Mutations in a minibinder designed against a MarR family regulator

Target, a MarR family winged helix-turn-helix transcriptional regulator from an unclassified Micromonospora: MPTPEPQRPGFVLPLLLLAGFRTLIDDLHAELARQGHAELRPLHGFVLQAVGADGTTASELGNRLGVSKQAAGKTVDRLVALGYLERADDSRDARRKLVRLTPRGLDGLRRSAVVFDELRQRWTETLGADRVASIEDDLRAVTPANWFRLDIPGWFSG

Starting binder, 94 residues: SALREYADDLIEIVDEAIENDEEPSDTWSEILDAFEEYLEENPGESEQAGVIATFVLMYVLGVMYFIDEDDEELIQKIREKAMSKVEKVLEENE

The predicted pose of the binder on its target:
């Protein structure tokens, strides 16, 4: 087997990172579909996580995701229709419209966490635990603290 | 130029995939196949071809994985950002 070239063009790094991300996300959703969550898309997992166990407002959700209140609201409406979220009717505080996880939403998040753990374990079996941990640490060292936002036009900044 | 035609072809692949509601993984593979074909014909241009592919794959991810509804205005904004980055690469190599 020929020895790889010692040099790598700079463009290979972002392509490999994109491929790694896509592989994990596609594998997650394939498994979630088998577990009864076929209608969850990658966007939805981030939204459900940001809503959290205590719930949130659409404005706070938009801030956490880096999107407008209107964009957050559209996704909330979709997830309510799919049975993952509910709007809490707080008639005692008319200015506070809450978004909360349903039991199906909590189940989707719980299963997602388990599947991500399983996918990480598969990488550990292929690469070794020390190498996977090094990948994670190195990526944290080179990315900003708010390393992921759903402001997609902003992904092209810089 | 051959690089400009390649870039236009990649953008068209994604545009058609969005319009026809194609599978994102198939679109991803088609972009990579076109990149590899371009490199076979133009081996000295791997850097600019790869950077263009990167931005087009970001366009695939942004629109085909992370937009829940058919939001034409947001899709167009994302497309314009991707095309602006691609155009910058083309200008730097002309």
């Amino acid at each position: 087997m020929p020895t790889p070239e010692p040099q790598r063009p700079g463009f290979v790094l972002p392509l490999l990172l994109l491929a790694g991300f896509r592989t994990l996300i596609d594998d997650l959703h394939a498994e979630l579909a088998r577990q009864g969550h076929a209608e969850l898309r990658p966007l939805h997992g981030f939204v459900l996580q940001a809503v959290g166990a205590d719930g949130t407002t659409a404005s706070e959700l938009g801030n956490r995701l880096g999107v407008s209140k209107q964009a957050a609201g559209k996704t909330v409406d979709r997830l309510v229709a799919l049975g993952y979220l509910e709007r809490a009717d707080d008639s005692r505080d008319a200015r506070r419209k809450l978004v909360r996880l349903t039991p199906r939403g909590l189940d989707g998040l719980r299963r997602s966490a388990v599947v991500f753990d399983e996918l990480r374990q598969r990488w550990t079996e292929t690469l070794g635990a020390d190498r996977v941990a090094s990948i994670e640490d190195d990526l944290r060292a080179v990315t900003p603290a708010n390393w992921f936002r759903l402001d997609i036009p902003g992904w092209f900044s810089g | 130029s051959a690089l400009r035609e390649y870039a236009d072809d990649l953008i068209e692949i994604v545009d058609e995939a969005i319009e026809n509601d194609e599978e994102p993984s198939d679109t991803w593979s088609e972009i990579l196949d076109a990149f590899e074909e371009y490199l076979e014909e133009n081996p000295g241009e791997s850097e600019q071809a790869g950077v263009i592919a990167t931005f087009v794959l970001m366009y695939v991810l942004g629109v085909m994985y992370f937009i829940d509804e058919d939001d034409e205005e947001l899709i167009q904004k994302i497309r314009e950002k991707a095309m602006s980055k691609v155009e910058k690469v083309l200008e730097e190599n002309e």

The site combined a hydrophobic surface with a basic edge. The hydrophobic part included target Phe11, Pro14, Leu18, Phe21, Leu43 and Phe46, together with Ile152, Pro153, Trp155 and Phe156 near the C-terminus. Target Arg22, Arg41, Lys74 and Arg78 supplied positive charge. The starting binder met this site mainly with helices 3 and 4 and the loop between them.

All structures, and all gains, losses and neutral effects reported here, were computed rather than measured. Each candidate was made from the best design so far and compared with it.

(1) Introduced into the starting binder, F66T/K85W gave a predicted affinity that was severely compromised. Binder Phe66, on helix 3, had sat in a pocket lined by target Phe21, Pro42, Leu43, Phe46, Phe148, Leu150 and Trp155, while Lys85, on helix 4, had rested against target Phe156. The candidate could not be placed reliably on the target, so its contacts were unknown. A small, polar threonine would probably leave that pocket underfilled, but the bulky tryptophan may also have interfered. Neither mutation was kept.

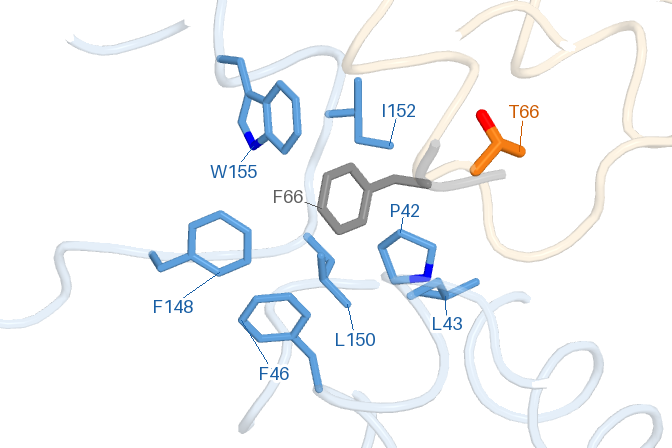
F66T, laid onto the earlier design's pose near target Leu43, Phe46 and Trp155, with the old side chain gray, the new one orange and target residues blue. Each close-up shows one of several predicted models, with close polar atoms joined by dashes; the text follows the consensus of the predictions, so the two can differ.

(2) D68N left predicted affinity essentially unchanged. Binder Asp68, in the loop after helix 3, had formed a salt bridge with target Arg78. The neutral, similarly sized asparagine lost that bridge and lay against target Arg41, while binder Asp71 gained contact with target Lys74. The original bridge therefore seemed to contribute little, or to be offset by the new contacts. The starting design was retained.

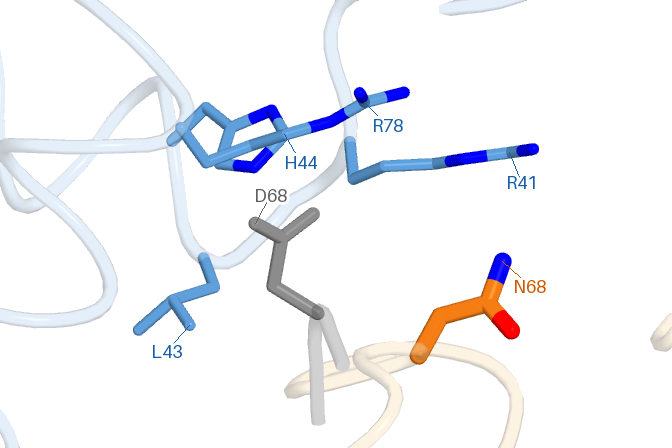
D68N with target Arg41, Leu43, His44 and Arg78.

(3) D68E/I78V was predicted to be a far better binder than the best design so far. Binder Glu68, a methylene longer than aspartate, traded the Arg78 salt bridge for one with target Arg41. It also hydrogen-bonded to target His44 and Thr75 and lay along Leu43, Thr75 and Arg78. On helix 4, Val78 kept the isoleucine's contacts with target Ile152 and Pro153 and added Phe156. Binder Phe66 and Ile67 gained contact with target Ile152, although Asp71 lost its salt bridge to target Lys74. Both the longer polar reach and the altered hydrophobic fit were plausible causes, and their shares could not be separated. Both mutations were carried forward.

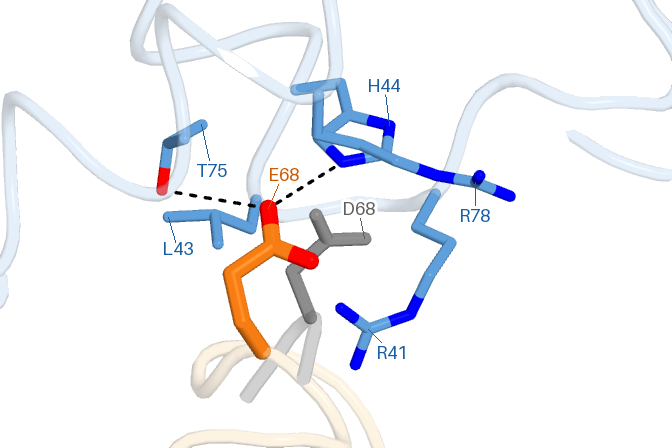
D68E with target Arg41, Leu43, His44, Thr75 and Arg78.

(4) With G62S/E68D, the modelled affinity was greatly reduced. The shorter Asp68 in the binder loop kept a hydrogen bond to target Thr75 but lost the links to Arg41 and His44. On helix 3, Ser62 only grazed target Ile152 and Trp155, as glycine had, and now also Phe156. Binder Met58 lost contact with target Trp155 and Phe66 with Ile152, and a new salt bridge from binder Asp70 to target Arg78 did not compensate. The shortened acid may have been responsible, as may a hydroxyl added beside a hydrophobic surface. The pair was discarded.

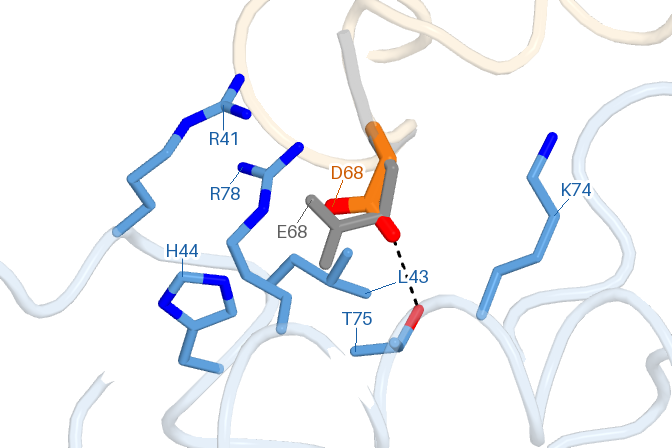
E68D with target Arg41, His44, Thr75 and Arg78.

(5) F66Y/E68Y lowered predicted affinity sharply. Binder Tyr66 stayed against target Leu43, Leu150 and Ile152 and gained contact with His44, but no longer engaged Phe21, Pro42, Phe46, Phe148 or Trp155. This suggested that the pocket accommodated the added hydroxyl poorly. Tyr68 hydrogen-bonded to target His44 and the Glu39 backbone but could not form the Arg41 salt bridge. Binder Glu69 took over that bridge and Asp70 paired with target Arg78, yet these polar contacts evidently did not make up the losses. Neither mutation was retained.

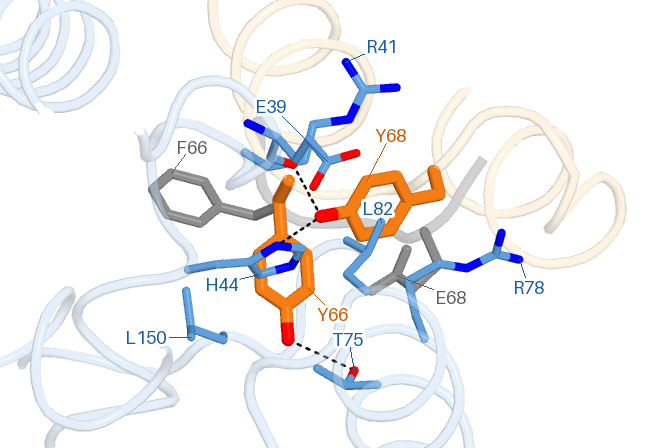
F66Y/E68Y with target Glu39, Arg41, His44, Arg78 and Leu150.

(6) K81A was likely on par with the best design so far in predicted binding. On binder helix 4, Lys81 had lain across target Pro153 and Phe156, whereas alanine touched only Phe156. Neither the charge nor the long side chain appeared to be needed here. With no gain, the mutation was not adopted.

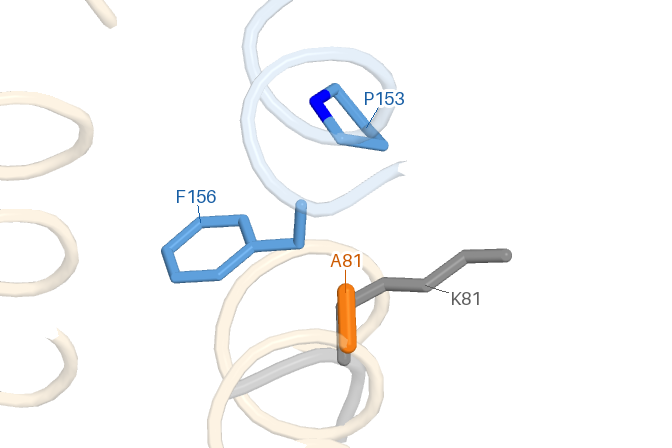
K81A with target Pro153 and Phe156.

(7) Introduced into helix 3, L61N gave a lower computed affinity. Binder Leu61 had fitted against the rings of target Phe21 and Trp155, while asparagine made only marginal contact with them and with Leu18. Binder Trp28 gained contact with target Leu15, and Tyr65 with Phe21, without rescuing the candidate. A polar amide was probably a poor substitute for leucine against this aromatic surface, and Leu61 stayed.

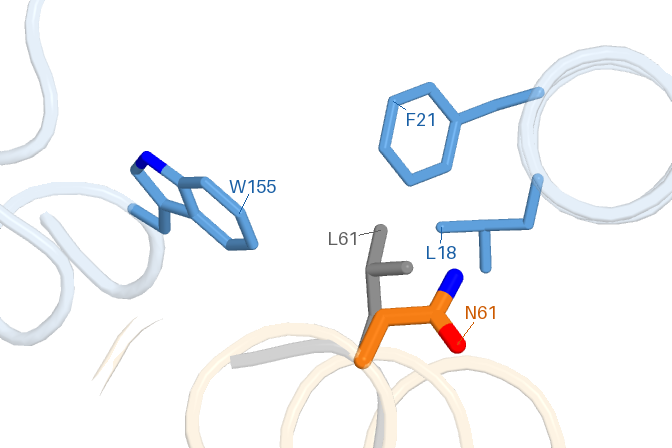
L61N with target Leu18, Phe21 and Trp155.

(8) D70L reduced predicted affinity. This binder loop position only brushed target Lys74, whether as aspartate or leucine, so its direct contacts did not explain the result. Nearby, binder Glu68 lost its hydrogen bond to target Thr75. Removing an acid near the target's basic edge, or disturbing the loop's shape, may have played a part. The mutation was dropped.

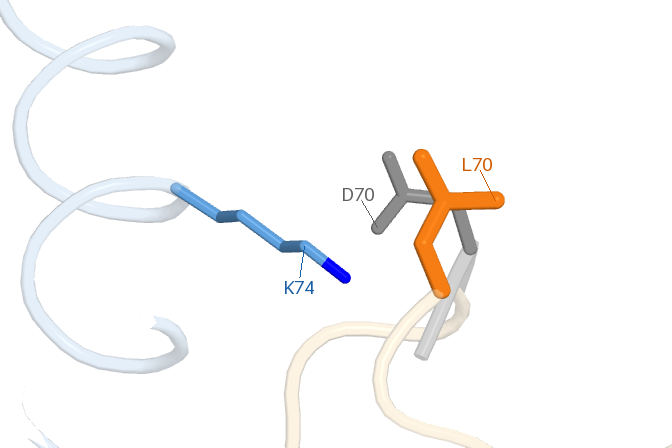
D70L with target Lys74.

(9) E68S/K77N was predicted to be a much poorer binder than the best design so far. Ser68 in the binder loop lost the glutamate's salt bridge and hydrogen bonds and kept only a faint contact with target Arg78. The backbone hydrogen bond from binder Ile67 to target Arg41 also disappeared. On helix 4, Asn77 touched target Pro153 just as lysine had. The contact changes pointed to the short, uncharged serine, although an effect of Asn77 could not be excluded. Both mutations were discarded.

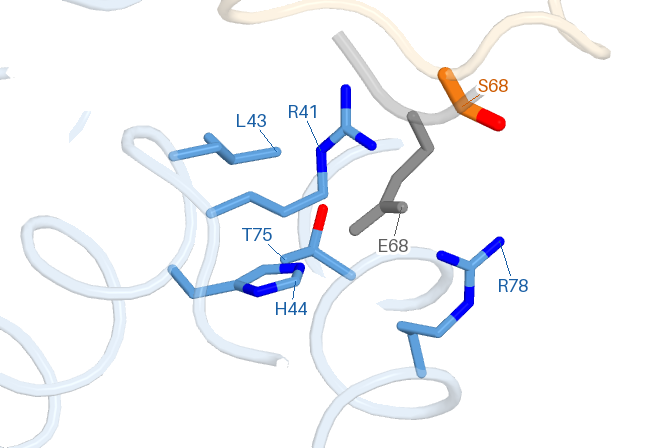
E68S with target Arg41, Leu43, His44, Thr75 and Arg78.

(10) With E47V/F66M, both on helix 3, the predicted affinity was compromised. Binder Glu47 had rested against target Phe11, whereas valine barely reached it or Pro9. Met66 remained in the pocket beside target Pro42, Leu43, Phe46, Leu150 and Ile152, but lost Phe21, Phe148 and Trp155. Flexible methionine seemed to reproduce only part of the ring's fit, though the loss could have arisen at either position. New contacts from binder Leu61 to target Arg22 and from Asp71 to Lys74 were not enough, and the pair was not kept.

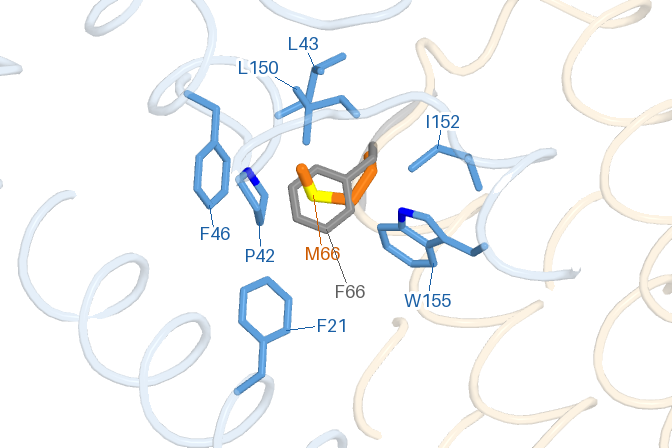
F66M with target Phe21, Leu43, Phe46, Ile152 and Trp155.

(11) K81R kept the modelled affinity about the same. Arginine on binder helix 4 preserved the contacts with target Pro153 and Phe156 and added a hydrogen bond to the Pro153 backbone. Such a bond may gain little where water can serve equally well. Together with K81A, this indicated a tolerant position, and lysine was retained.

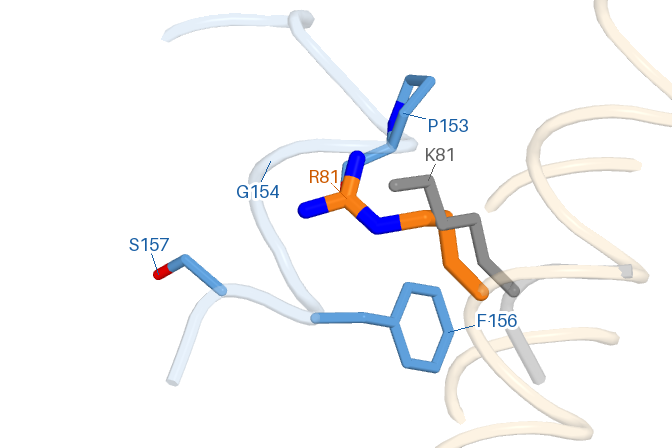
K81R with target Pro153, Gly154, Phe156 and Ser157.

(12) Y65D was predicted to bind better than the best design so far. Binder Tyr65, near the end of helix 3, had contacted target Ile25 and Pro42 and hydrogen-bonded to Asp26. Aspartate gave up Ile25 and Asp26 but formed a salt bridge with target Arg22, while keeping the Pro42 contact and the main-chain hydrogen bond with Leu43. Charge pairing apparently suited this spot better than a large ring. The mutation was carried forward.

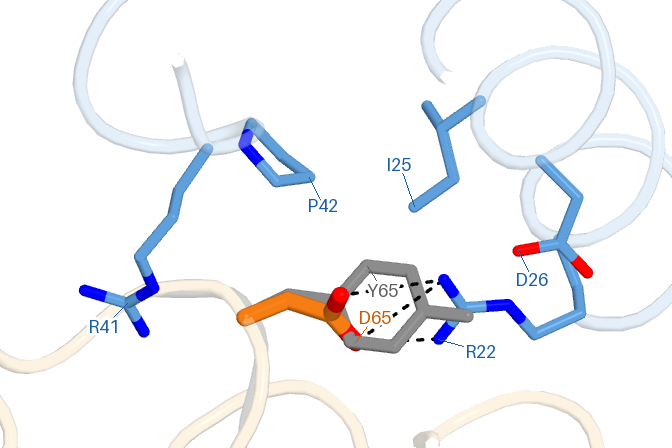
Y65D with target Arg22, Ile25, Asp26 and Pro42.

(13) Introduced into the binder loop, I67K/E68Y gave a weaker predicted affinity. Ile67 had touched target Ile152 and hydrogen-bonded through its backbone to Arg41. Lysine lost that bond and only skimmed Leu43 and Ile152. Tyr68 lay against target Leu43, Ala71 and Thr75 without any of the glutamate's polar bonds. Together the mutations made the loop more positive beside a basic surface, which was probably unfavorable. Neither was adopted.

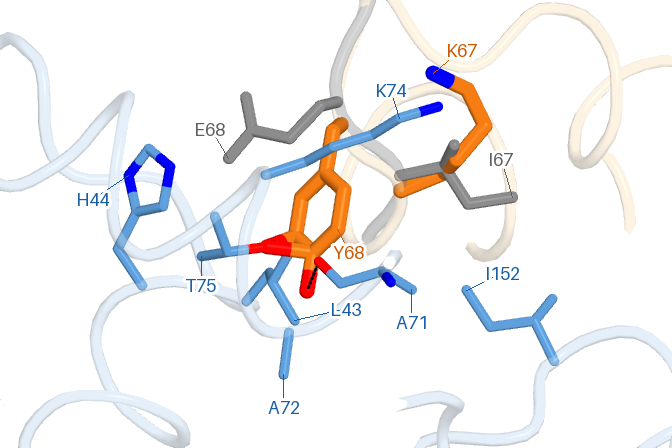
I67K/E68Y with target Leu43, His44, Ala71, Thr75 and Ile152.

(14) P24A/T54V raised predicted affinity. On binder helix 3, valine replaced the threonine hydroxyl with a methyl group, keeping contact with target Pro14 and adding Leu15. Binder Glu47 also gained contact with target Pro9. On helix 2, position 24 remained only loosely in touch with target Arg22. Better nonpolar packing at position 54 was the more visible explanation, but removing the proline could have helped through the binder's backbone. Both mutations were carried forward.

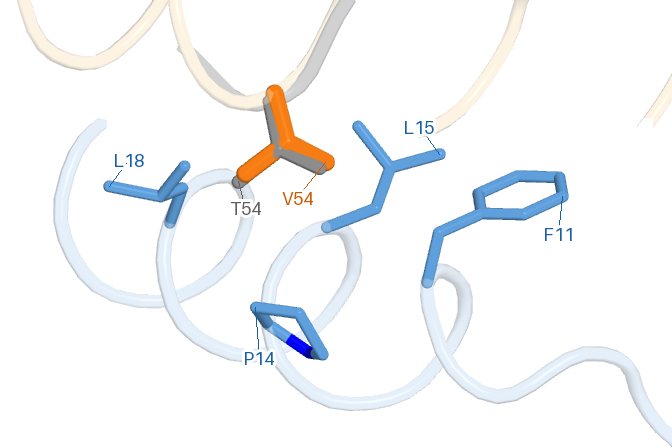
T54V with target Phe11, Pro14, Leu15 and Leu18.

(15) G50K/L61E was likely a far poorer binder than the best design so far, according to the prediction. On helix 3, Lys50 lay against target Phe11, which glycine had scarcely reached, while binder Phe35 lost its contact with that ring. Glu61 kept contact with target Phe21 and formed a salt bridge with Arg22, but lost Trp155. As with L61N, a polar group on this aromatic surface was probably costly, and the lysine may have added crowding around Phe11. The pair was discarded.

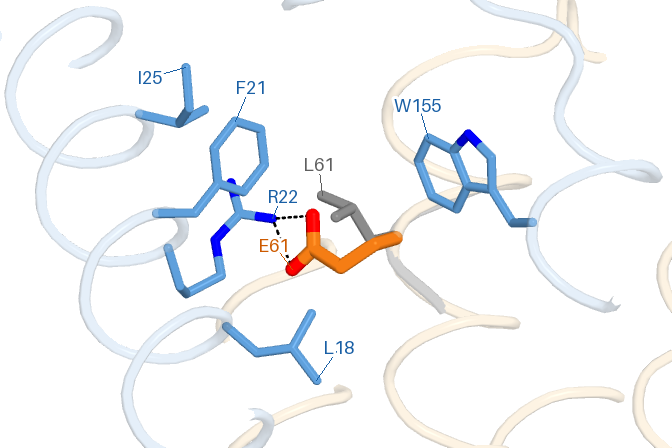
L61E with target Leu18, Phe21, Arg22 and Trp155.

(16) With D65Y/E68D, which restored two starting residues, the computed affinity fell. Binder Tyr65 regained target Ile25 and the hydrogen bond to Asp26 but gave up the Arg22 salt bridge. Asp68 lost the bonds to target Arg41 and His44 and made only slight contact with its surroundings, although binder Asp71 paired with target Lys74. The result agreed with candidates 4 and 12 but did not show what each reversal cost. Asp65 and Glu68 stayed.

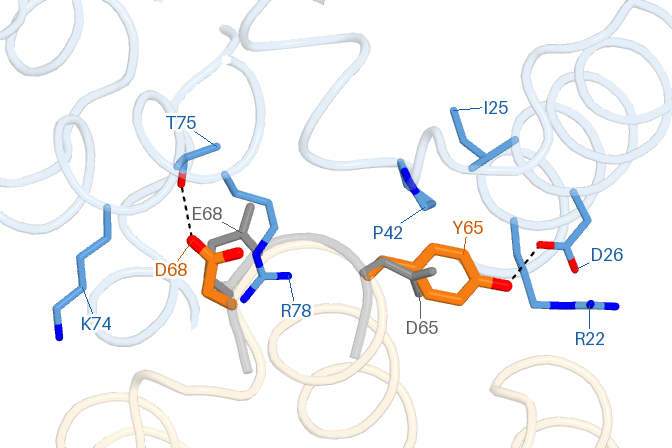
D65Y/E68D with target Arg22, Ile25, Asp26, Thr75 and Arg78.

(17) S46E had no appreciable effect on predicted affinity. Near the start of binder helix 3, glutamate made fuller contact with target Phe11 than serine had. Binder Val54 also reached Phe11, while Glu47 lost target Pro9. These small changes appeared to balance, and the mutation was not kept.

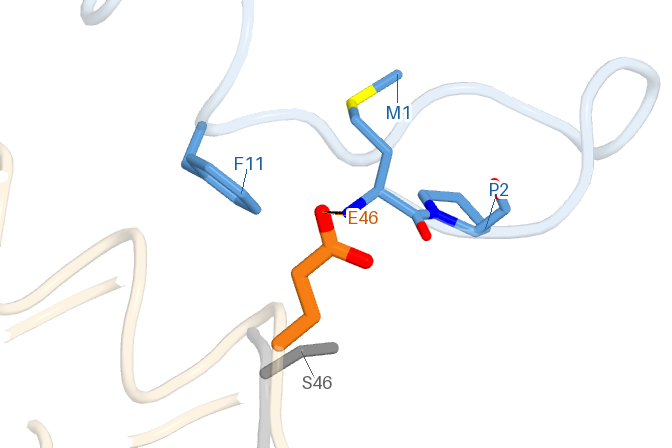
S46E with target Met1, Pro2 and Phe11.

The best design overall was candidate 14, which carried P24A/T54V/Y65D/D68E/I78V. It was predicted to bind far better than the starting design, and its interface was modelled with confidence.

Final binder: SALREYADDLIEIVDEAIENDEEASDTWSEILDAFEEYLEENPGESEQAGVIAVFVLMYVLGVMDFIEEDDEELIQKVREKAMSKVEKVLEENE

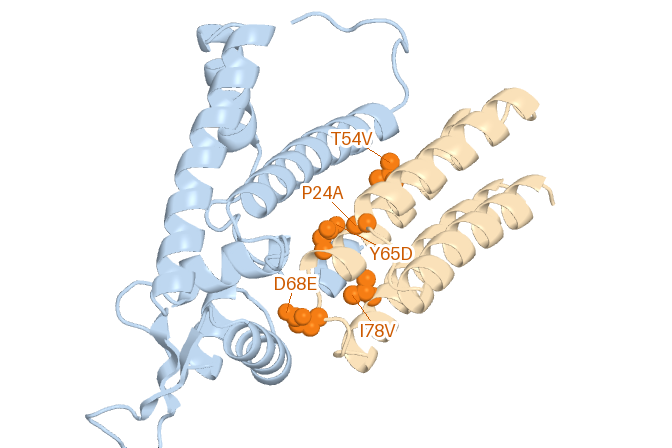
The whole final complex, with the target pale blue, the binder pale orange and side chains that differ from the start shown as orange spheres.

For this target, the predictions favored a well-fitted hydrophobic face bordered by acids of suitable length. Binder Phe66 occupied the pocket around target Phe21, Leu43 and Phe46, and Leu61 covered Phe21 and Trp155. Val54 met target Pro14 and Leu15, and Val78 met Ile152, Pro153 and Phe156, though each valine arrived with another mutation. Binder Trp28, Phe35, Phe55 and Met58 completed this face but were not varied. At the edge, the predictions favored Asp65 opposite target Arg22 and the longer Glu68 reaching Arg41 and His44, with Asp70 retained nearby.

Polar residues at binder position 61 were disfavored, even in a candidate that gained a salt bridge there, as was leucine at position 70. Every candidate that replaced Phe66 or Glu68 also had weaker predicted binding, although each carried a second mutation. Positions 46 and 81 tolerated the changes tried, and extra contacts there brought no predicted gain.